# Reading an antibody interface against a DUF5675 protein

Target, a DUF5675 domain-containing protein from Planctomycetota: MAAVTKNYRVDGRDDYTLTYQKKWNGTYEIHCSRHPHNPQSRSMNDCHLGSDGKVCVASGKEPRSLDKAKAIGMAFAEGYSHYVRTGIFPNGAKRVNV

Starting antibody Fv: VH: QVQLVQSGAEVKKPGSSVKVSCKASGGTSLSSRLSWVRQAPGQGLEWMGWIVPFSGTPNYAQKFQGRVIITADESSNTAYMELNSLKSEDTAVYYCAKSTRKLEDIDDGDKYEYKTIWGQGTMVTVSS VL: DIVLTQTPLSLPVSLGDQASISCRSSQSLEYYNGASYLHWYLQKPGQSPKLLIYKTSNRTSGVPDRFSGSGSGTDFTLKISRVEAEDLGVYFCSQEYSYLSITFGAGTKLELK

Modelled complex:
Amino acid sequence: MAAVTKNYRVDGRDDYTLTYQKKWNGTYEIHCSRHPHNPQSRSMNDCHLGSDGKVCVASGKEPRSLDKAKAIGMAFAEGYSHYVRTGIFPNGAKRVNV
Amino acid sequence: QVQLVQSGAEVKKPGSSVKVSCKASGGTSLSSRLSWVRQAPGQGLEWMGWIVPFSGTPNYAQKFQGRVIITADESSNTAYMELNSLKSEDTAVYYCAKSTRKLEDIDDGDKYEYKTIWGQGTMVTVSS
Amino acid sequence: DIVLTQTPLSLPVSLGDQASISCRSSQSLEYYNGASYLHWYLQKPGQSPKLLIYKTSNRTSGVPDRFSGSGSGTDFTLKISRVEAEDLGVYFCSQEYSYLSITFGAGTKLELK
């Protein structure tokens, strides 16, 4: 199963390493091995990142192409960079700032 | 060329609902945040809410909470805004709008510049 | 919500004049990195708004360098060094600092005397 790893920088400061791995069922998983420090809640529902580094995608929205997986990965990175600083992920999930 | 193409103008009676569509074309995914903004005739811009389609959960402006429903169908690359319980004050041009974020692909050196893409607008007229 | 107050609401000019538009925020828009999430749009009659300046001072692609943005905290300014006919229209400032909401100023109409 082929895996593609990409490195991104958000807003000139936050570095991400995302690996797009095609699964046997034809969907892609997105794994984030490098991201900015998260001082907020690490709950998967709040930060969209599992404890194993897997990017959380809504049920039934799993990507079936590399291009779609990359679009989701980039949107995750942008949202996570905002979340770590505000406690708000741009999907309505949020935490009270500390 | 990324474009957002909206559904056509509508005339509605008070108390009814309207659902406006916004289709992305030109290779753009609806994976990132998309906003709905309206403008009453001769007035300023008013943000209604946004959605990040991969997460499925929208965020609504307080003024519209309970009356607006924003959804996205990634398979058709189309977002929707439904506004219920229409009043004459809801007569406006409704826009969908999408920003690209400043993001670099470090491996390829590609840069995704910060820019906005607006739909052409959908006139909704509420009159008796 | 964060309130943006634009002044003036109408700005009559002659072509070639310098123009200056103010946007004041009800609370600081300064983010952790010193950047302020204050943007400027131009809307021409019959058109959708077009982003000119993002994050206080960054021109979008294709925007002439006669447009400049400045400011910090609560006070922001858009300047046009020499107004051309294509610059006429309504200018809006916008903020997304909270990410809970996006708000717009009421607009400044740049028009010929």
């Amino acid at each position: 199963m082929a895996a593609v790893t990409k490195n991104y920088r958000v807003d000139g400061r936050d570095d991400y390493t995302l690996t797009y791995q095609k699964k046997w069922n034809g969907t892609y998983e997105i794994h984030c091995s490098r991201h900015p420090h998260n001082p907020q809640s690490r709950s998967m529902n709040d930060c969209h990142l599992g404890s194993d580094g897997k990017v959380c995608v809504a049920s039934g929205k799993e990507p079936r192409s590399l291009d779609k997986a990359k679009a989701i990965g980039m949107a995750f990175a942008e949202g996570y960079s905002h979340y770590v600083r505000t406690g708000i992920f741009p999907n309505g999930a949020k935490r009270v700032n500390v | 060329q990324v474009q957002l193409v909206q559904s056509g103008a509508e005339v509605k009676k008070p108390g009814s609902s309207v659902k406006v569509s916004c289709k992305a074309s030109g290779g753009t995914s609806l994976s990132s945040r998309l906003s709905w903004v309206r403008q009453a005739p001769g007035q300023g811009l008013e943000w209604m809410g946004w959605i990040v389609p991969f997460s499925g959960t929208p965020n609504y402006a307080q003024k519209f909470q309970g009356r607006v429903i924003i959804t996205a169908d990634e398979s058709s690359n189309t977002a929707y805004m439904e506004l219920n319980s229409l009043k004459s004050e809801d007569t406006a041009v409704y826009y969908c709008a999408k920003s690209t974020r400043k993001l670099e692909d470090i491996d390829d050196g590609d840069k995704y510049e910060y820019k906005t893409i607006w739909g052409q607008g959908t006139m909704v007229t509420v009159s008796s | 919500d964060i309130v943006l107050t634009q002044t003036p609401l109408s700005l009559p000019v002659s072509l070639g004049d310098q123009a200056s538009i103010s946007c004041r925020s009800s609370q600081s828009l300064e983010y952790y990195n010193g950047a302020s999430y204050l943007h400027w749009y131009l809307q021409k009659p019959g058109q959708s708004p077009k982003l000119l300046i993002y994050k206080t001072s960054n021109r979008t692609s294709g925007v002439p360098d006669r447009f400049s943005g400045s400011g910090s905290g609560t006070d922001f300014t858009l300047k046009i060094s020499r107004v051309e006919a294509e610059d006429l229209g309504v200018y809006f400032c916008s903020q997304e600092y909270s990410y809970l909401s996006i708000t717009f100023g009421a607009g400044t109409k740049l028009e010929l005397k």

Residues marked HC or LC belong to the antibody's heavy or light chain, each numbered sequentially; all others are the target's. The structures and binding effects described here are computed, not measured.

At the start, CDR-H3 runs along the target strand from Lys6 to Val10, pairing backbone to backbone and gathering aspartates around Lys6. HC Phe54 rests on a helix at Ile72 and Ala75, while the light chain meets His82, Arg85 and the loop holding Ile88. Each variant is built on the reference, the best design so far, and compared with it.

## CDR-L3 and the heavy-chain loops

Does LC Leu100 to Val weaken or strengthen binding?

Prediction: It strengthens binding, and the variant becomes the reference. In CDR-L3, leucine lies against Ile88, which the shorter valine only grazes. Elsewhere, HC Ala72 and HC Glu74 gain backbone hydrogen bonds to Lys61 and Lys68, while HC Trp50 loses its packing with Asn91. The benefit may come from the antibody settling differently, since the local contact does not explain it.

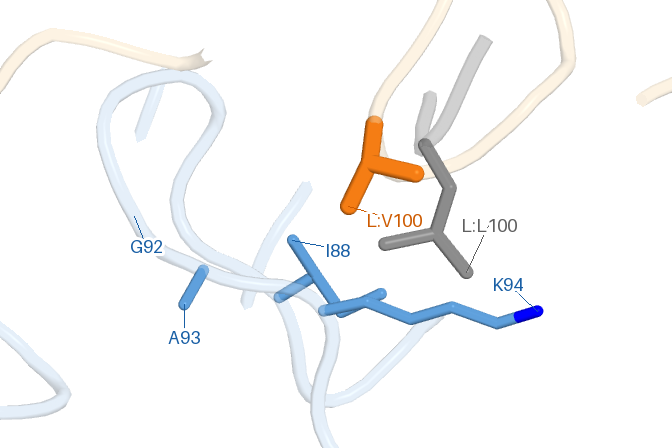
LC Leu100 to Val near Ile88, with the old side chain gray, the new one orange and target residues blue. Dashes in these pictures mark polar contacts in a single prediction; the text goes by what most predictions agree on, which may be fewer bonds.

Are HC Ser32 to Arg, HC Ser55 to Gly and LC Val100 to Ala together favourable or unfavourable?

Prediction: Unfavourable, so the reference stays. HC Ser55 in CDR-H2 hydrogen-bonds to Asn91, which a glycine has no side chain to do. HC Ser32 and LC Val100 only brush Ala75 and Ile88. The variant cannot be placed reliably on the target, and no single mutation can be blamed.

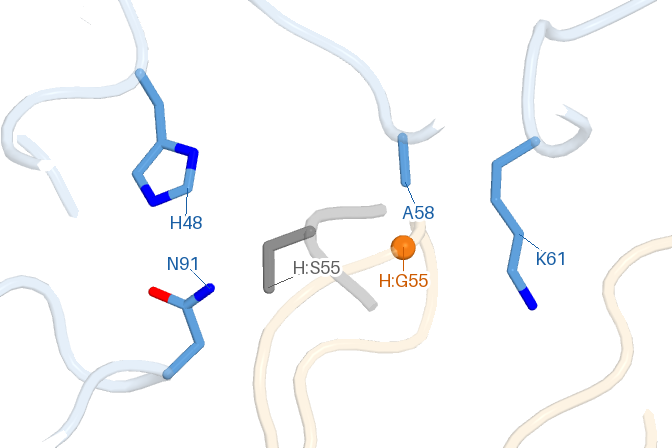
HC Ser55 to Gly near His48, Ala58 and Asn91, with the variant laid onto the earlier pose.

Do HC Ser29 to Gly, HC Val52 to Ile and HC Asp105 to Glu undermine what the reference does well?

Prediction: Yes, and they are dropped. In the reference, HC Ser29 skims Ala71, HC Val52 touches Asn91, and HC Asp105 forms a salt bridge with Lys6 beside Tyr8. Glutamate keeps the charge but carries it farther out, which might spoil that fit. With three changes and no dependable pose, this remains a guess.

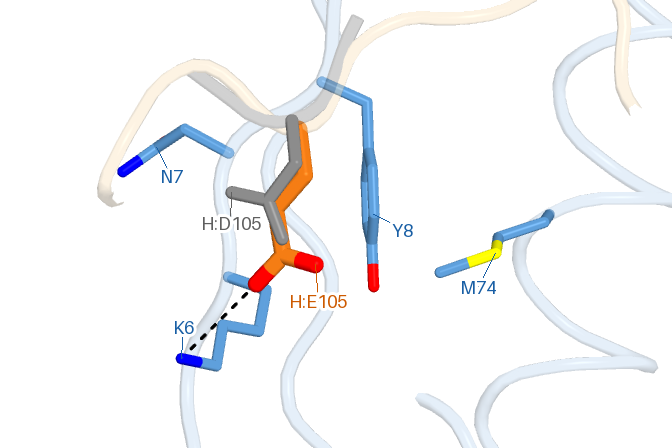
HC Asp105 to Glu beside Lys6, Asn7 and Tyr8.

## CDR-H3 and its neighbours

Does HC Glu104 to Trp weaken or strengthen binding?

Prediction: It weakens binding and is not kept. The glutamate pairs with Arg9 through its backbone, as tryptophan could in principle. The variant's placement is too uncertain to show what the bulky, uncharged ring disturbs.

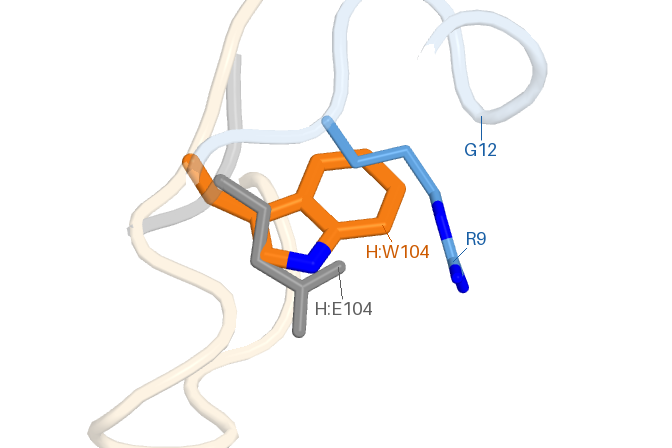
HC Glu104 to Trp beside Arg9 and Gly12.

State whether HC Lys102 to Glu with HC Ile106 to Leu is favourable or unfavourable.

Prediction: Favourable, and both enter the reference. HC residue 102 barely reaches Val10 and Asp11 with either charge. Leucine, like isoleucine, bonds to the Asn7 backbone and lies across Asn7, Tyr8 and Arg9. These unchanged contacts neither explain the gain nor show which mutation supplies it.

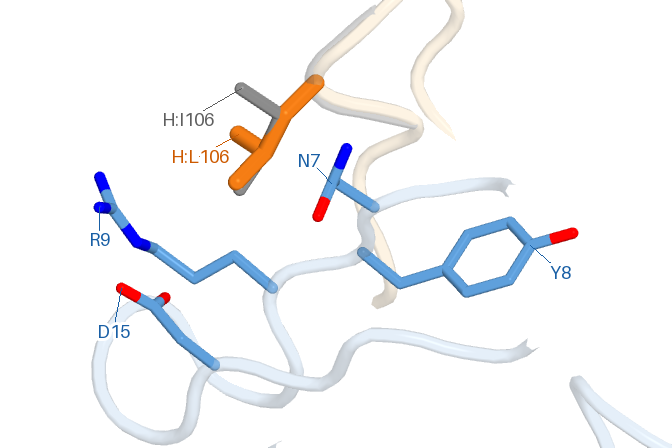
HC Ile106 to Leu against Asn7, Tyr8 and Arg9.

Do HC Leu106 to Phe and HC Tyr112 to Arg undermine the reference?

Prediction: Yes, so neither is kept. Phenylalanine preserves leucine's strand contacts, and arginine trades tyrosine's packing against Met74 for a salt bridge with Glu78. However, HC Asp107 loses its salt bridge with Lys6, and LC Tyr31 slips off His82. The new charge pair apparently does not repay these losses.

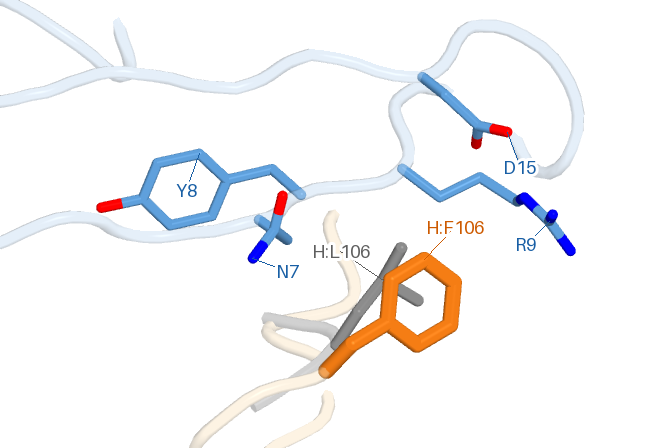
HC Leu106 to Phe against Asn7, Tyr8 and Arg9.

Do HC Ser55 to Ile, HC Glu104 to Trp and LC Ser98 to Asn weaken or strengthen binding?

Prediction: They strengthen it, and all three join the reference. Both serines make only faint contact by this stage. HC Ile55 now reaches His48, LC Asn98 makes a backbone hydrogen bond to His82, and HC Trp104 adds packing against Arg9 to its backbone pairing. HC Glu74 gains Lys61, while HC Tyr112 leaves Met74. The same tryptophan fared worse alone on an earlier reference, so its value may depend on context, or its companions may carry it.

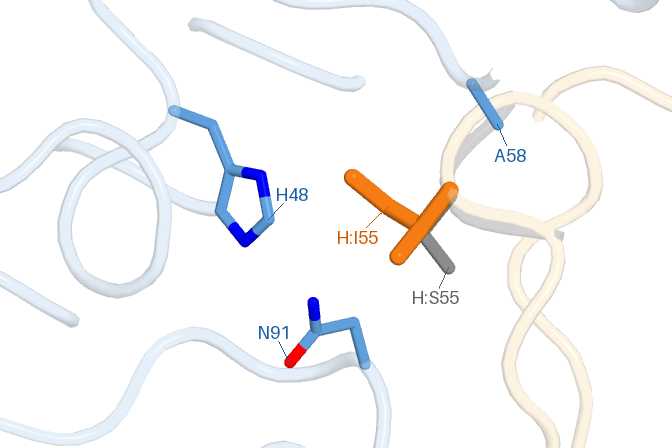
HC Ser55 to Ile near His48, Ala58 and Asn91.

## The light-chain rim and the Lys6 patch

Is LC Tyr99 to Leu favourable or unfavourable?

Prediction: Neither; it looks neutral, and the reference stays. The tyrosine sits against His82 and Pro90, whereas leucine merely brushes Ile88. That ring packing seems to contribute little.

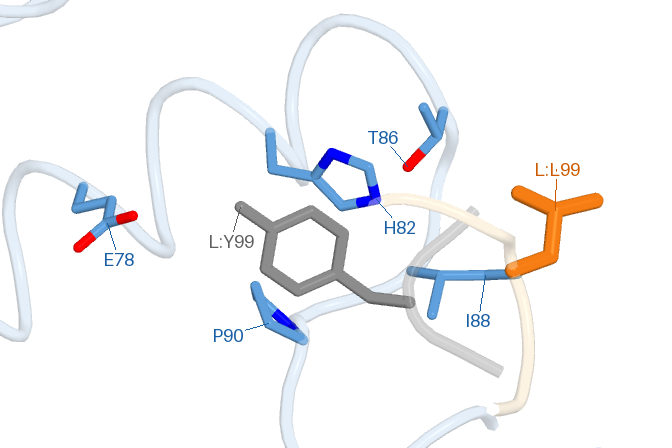
LC Tyr99 to Leu near His82, Ile88 and Pro90.

Does HC Asp107 to Tyr undermine what the reference does well?

Prediction: Yes, severely, and it is discarded. Aspartate forms a salt bridge with Lys6 and hydrogen-bonds to Asn7, including its backbone. Tyrosine only leans on Asn7. LC Tyr32, LC Asn33 and LC Tyr37 gain contact with Asp11, and HC Glu102 no longer crowds that like charge, but this does not compensate. The position appears to need a compact, charged hydrogen-bond acceptor.

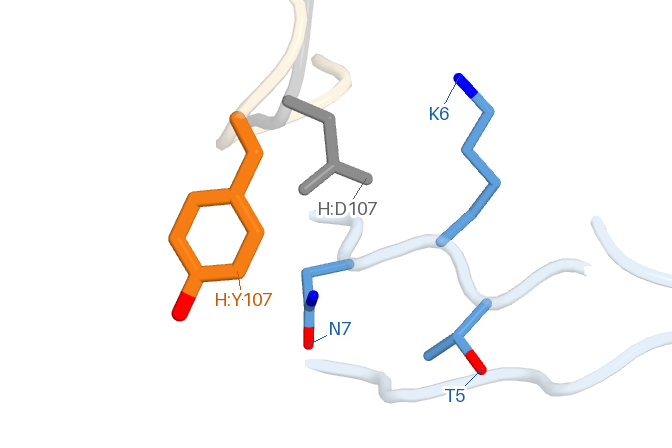
HC Asp107 to Tyr beside Thr5, Lys6 and Asn7.

Does LC Tyr31 to Phe weaken or strengthen binding?

Prediction: Neither; binding is steady, and the tyrosine stays. Removing this CDR-L1 hydroxyl costs a hydrogen bond to His82, but the ring still meets His82 and also touches Thr86. The bond may be dispensable, or offset by the added packing.

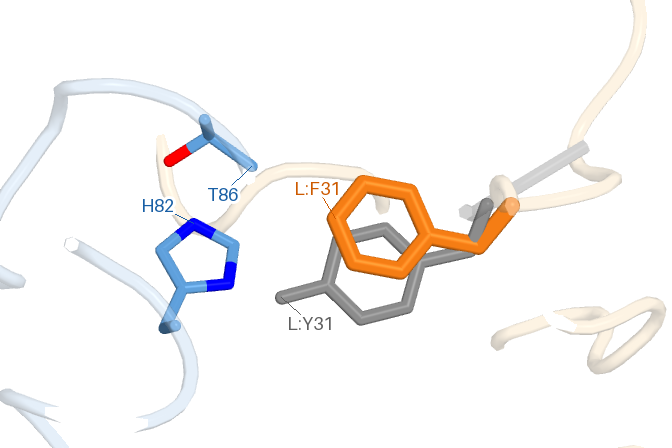
LC Tyr31 to Phe beside His82 and Thr86.

## Hydrophobic contacts with strand and helix

State whether HC Trp50 to Leu, HC Trp104 to Val and HC Leu106 to Ile are together favourable or unfavourable.

Prediction: Neither, so the reference stands. HC residue 50 stays in slight contact with Pro90. HC Val104 gives up packing against Arg9 but keeps the backbone bond, and HC Ile106 matches leucine's contacts. HC Tyr112 regains Met74 and LC Val100 meets Pro90, while HC Arg101 loses its salt bridge with Glu78. Neither tryptophan seems essential in this combination.

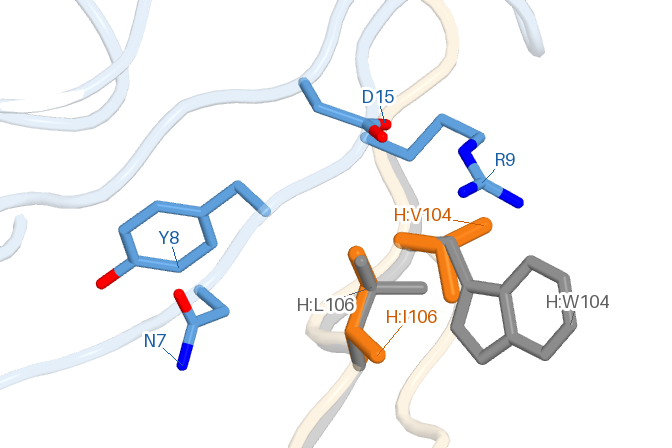
HC Leu106 to Ile and HC Trp104 to Val along Asn7, Tyr8 and Arg9.

Do HC Phe54 to Leu, HC Leu103 to Gly and LC Tyr32 to Leu undermine the reference?

Prediction: Yes, by a wide margin, and they are dropped. In the reference, HC Phe54 covers Ile72, Ala75 and Phe76, HC Leu103 bridges Tyr8 and Met74, and LC Tyr32 lies against Arg13 and Arg85. The variant has no trustworthy pose. Shrinking all three probably removes too much packing, though their shares cannot be separated.

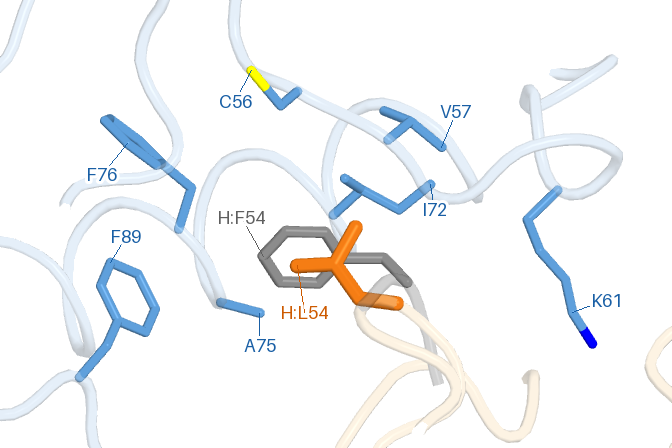
HC Phe54 to Leu among Ile72, Ala75, Phe76 and Phe89.

Does HC Leu106 to Tyr weaken or strengthen binding?

Prediction: It weakens binding, and leucine stays. Tyrosine keeps the strand contacts, and HC Tyr112 recovers Met74. However, the salt bridges from HC Asp107 to Lys6 and HC Arg101 to Glu78 break, and HC Glu74 leaves Lys61. The HC Phe106 variant lost the same Lys6 bridge, suggesting that a ring here displaces the neighbouring aspartate.

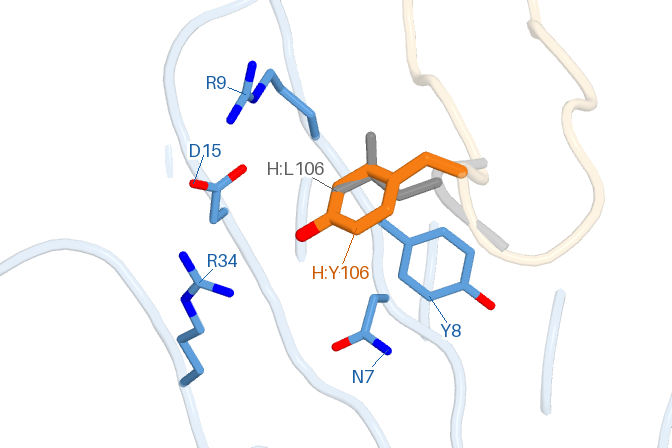
HC Leu106 to Tyr near Asn7, Tyr8 and Arg9.

Is HC Ser29 to Gln favourable or unfavourable?

Prediction: Favourable, and this becomes the reference. In CDR-H1, serine simply touches Lys68. Glutamine keeps that contact, adds a hydrogen bond to Lys68 and extends to Ala71. Its length and polar tip seem well suited to this end of the helix.

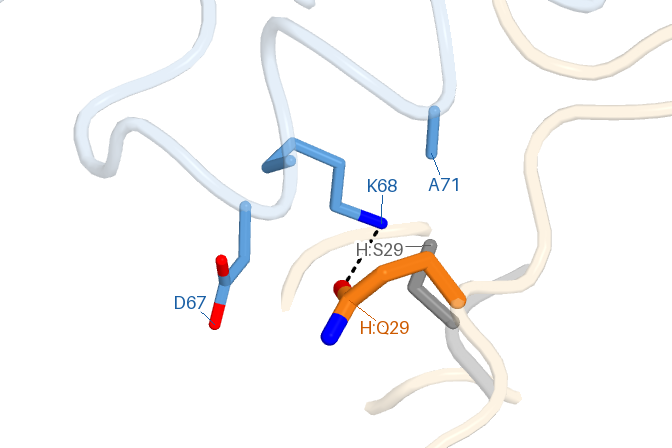
HC Ser29 to Gln beside Asp67, Lys68 and Ala71.

Does HC Phe54 to Val undermine what the reference does well?

Prediction: Yes, so phenylalanine stays. Its ring nestles among Ile72, Ala75, Phe76 and Phe89 while its backbone bonds to Ala58. With valine the antibody shifts, and the residue meets Lys68 and Ala71 instead. HC Gln29, HC Ser31 and HC Ile55 lose Ala71, Ile72 and His48, respectively. Valine is probably too small to anchor CDR-H2 in this hydrophobic patch.

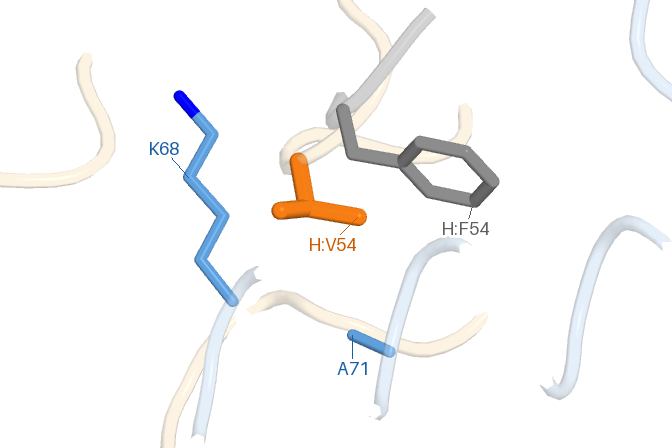
HC Phe54 to Val near Lys68 and Ala71, with the old binder laid onto the new pose.

## CDR-H3 charges and CDR-L1

Does HC Asp105 to Ser weaken or strengthen binding?

Prediction: It weakens binding greatly and is discarded. Serine still touches Tyr8 but cannot form a salt bridge with Lys6. HC Asp107 loses its own bridge to Lys6, HC Arg101 its bridge to Asp11, and HC Trp104 its packing against Arg9. LC Tyr32 gains a hydrogen bond to Asp11. The spreading losses suggest that this aspartate helps position the whole loop.

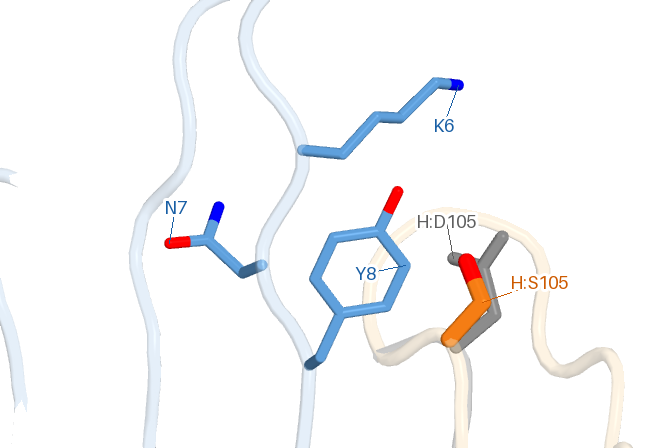
HC Asp105 to Ser beside Lys6, Asn7 and Tyr8.

State whether HC Arg101 to Gly, HC Leu103 to Ile and LC Asn33 to Asp are together favourable or unfavourable.

Prediction: Neither; they look neutral and are not kept. Glycine loses arginine's salt bridge with Asp11 and packing against Glu78, but retains the backbone bond to Glu78. Isoleucine holds Tyr8 and Met74 and adds Glu78. LC residue 33 moves its faint contact from Asp11 and Arg13 to Arg85, and LC Asn98 loses its bond to His82. The arginine side chain appears expendable in this company.

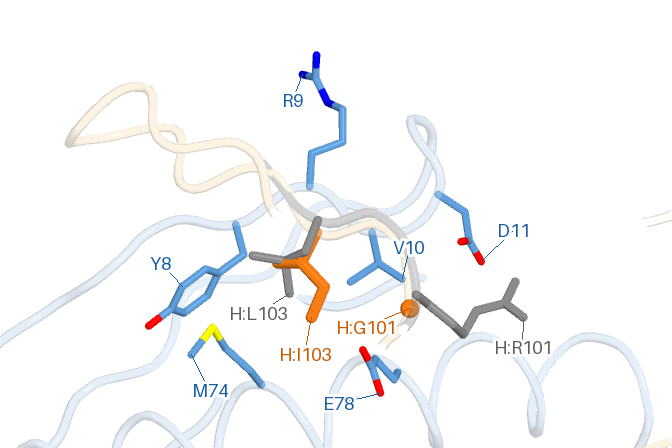
HC Leu103 to Ile and HC Arg101 to Gly near Tyr8, Asp11, Met74 and Glu78.

Does LC Ala35 to Tyr undermine the reference?

Prediction: Yes, and alanine stays. Neither residue touches the target consistently, so the contacts offer no explanation. The larger ring might disturb CDR-L1 itself.

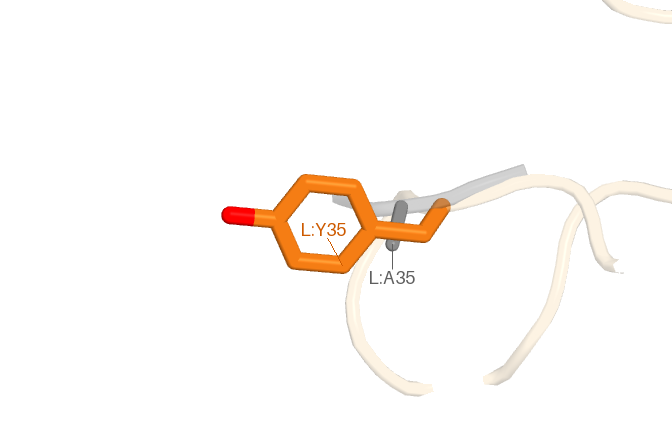
LC Ala35 to Tyr, with no target residue close enough to be drawn.

## The whole interface

The best design overall is the reference that gained HC Gln29: VH: QVQLVQSGAEVKKPGSSVKVSCKASGGTQLSSRLSWVRQAPGQGLEWMGWIVPFIGTPNYAQKFQGRVIITADESSNTAYMELNSLKSEDTAVYYCAKSTRELWDLDDGDKYEYKTIWGQGTMVTVSS VL: DIVLTQTPLSLPVSLGDQASISCRSSQSLEYYNGASYLHWYLQKPGQSPKLLIYKTSNRTSGVPDRFSGSGSGTDFTLKISRVEAEDLGVYFCSQEYNYVSITFGAGTKLELK

It also carries HC Ile55, HC Glu102, HC Trp104, HC Leu106, LC Asn98 and LC Val100. It is predicted to bind far better than the start, with moderate confidence in the modelled interface.

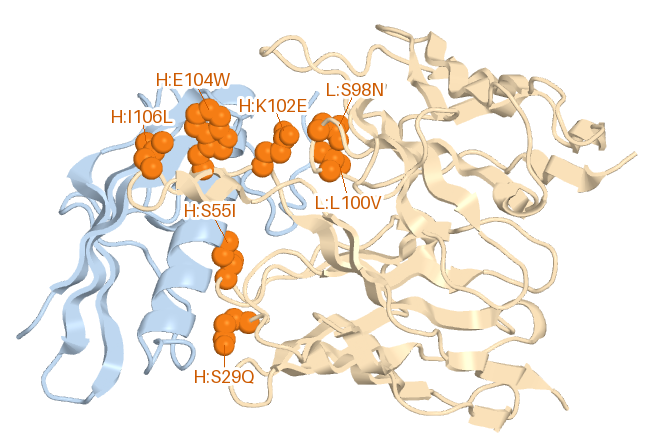
The final complex, with the target pale blue, the binder pale orange and side chains that differ from the start as orange spheres.

Above all, the predictions favour CDR-H3 paired along the target strand, with HC Asp105 and HC Asp107 holding Lys6. Between them, HC position 106 suits leucine or isoleucine, and HC position 103 suits the same pair against Tyr8 and Met74. On the helix, they favour a large aromatic at HC position 54 and a long polar residue, glutamine, at HC position 29. HC Ile55, HC Trp104 and LC Asn98 are supported only as a group, and LC positions 31 and 99 tolerate some change.

The predictions argue against removing either aspartate's charge, putting a ring at HC position 106, shrinking HC Phe54 or adding a bulky ring at LC position 35. New contacts with Asp11 or Glu78 do not make up for a weakened hold on Lys6.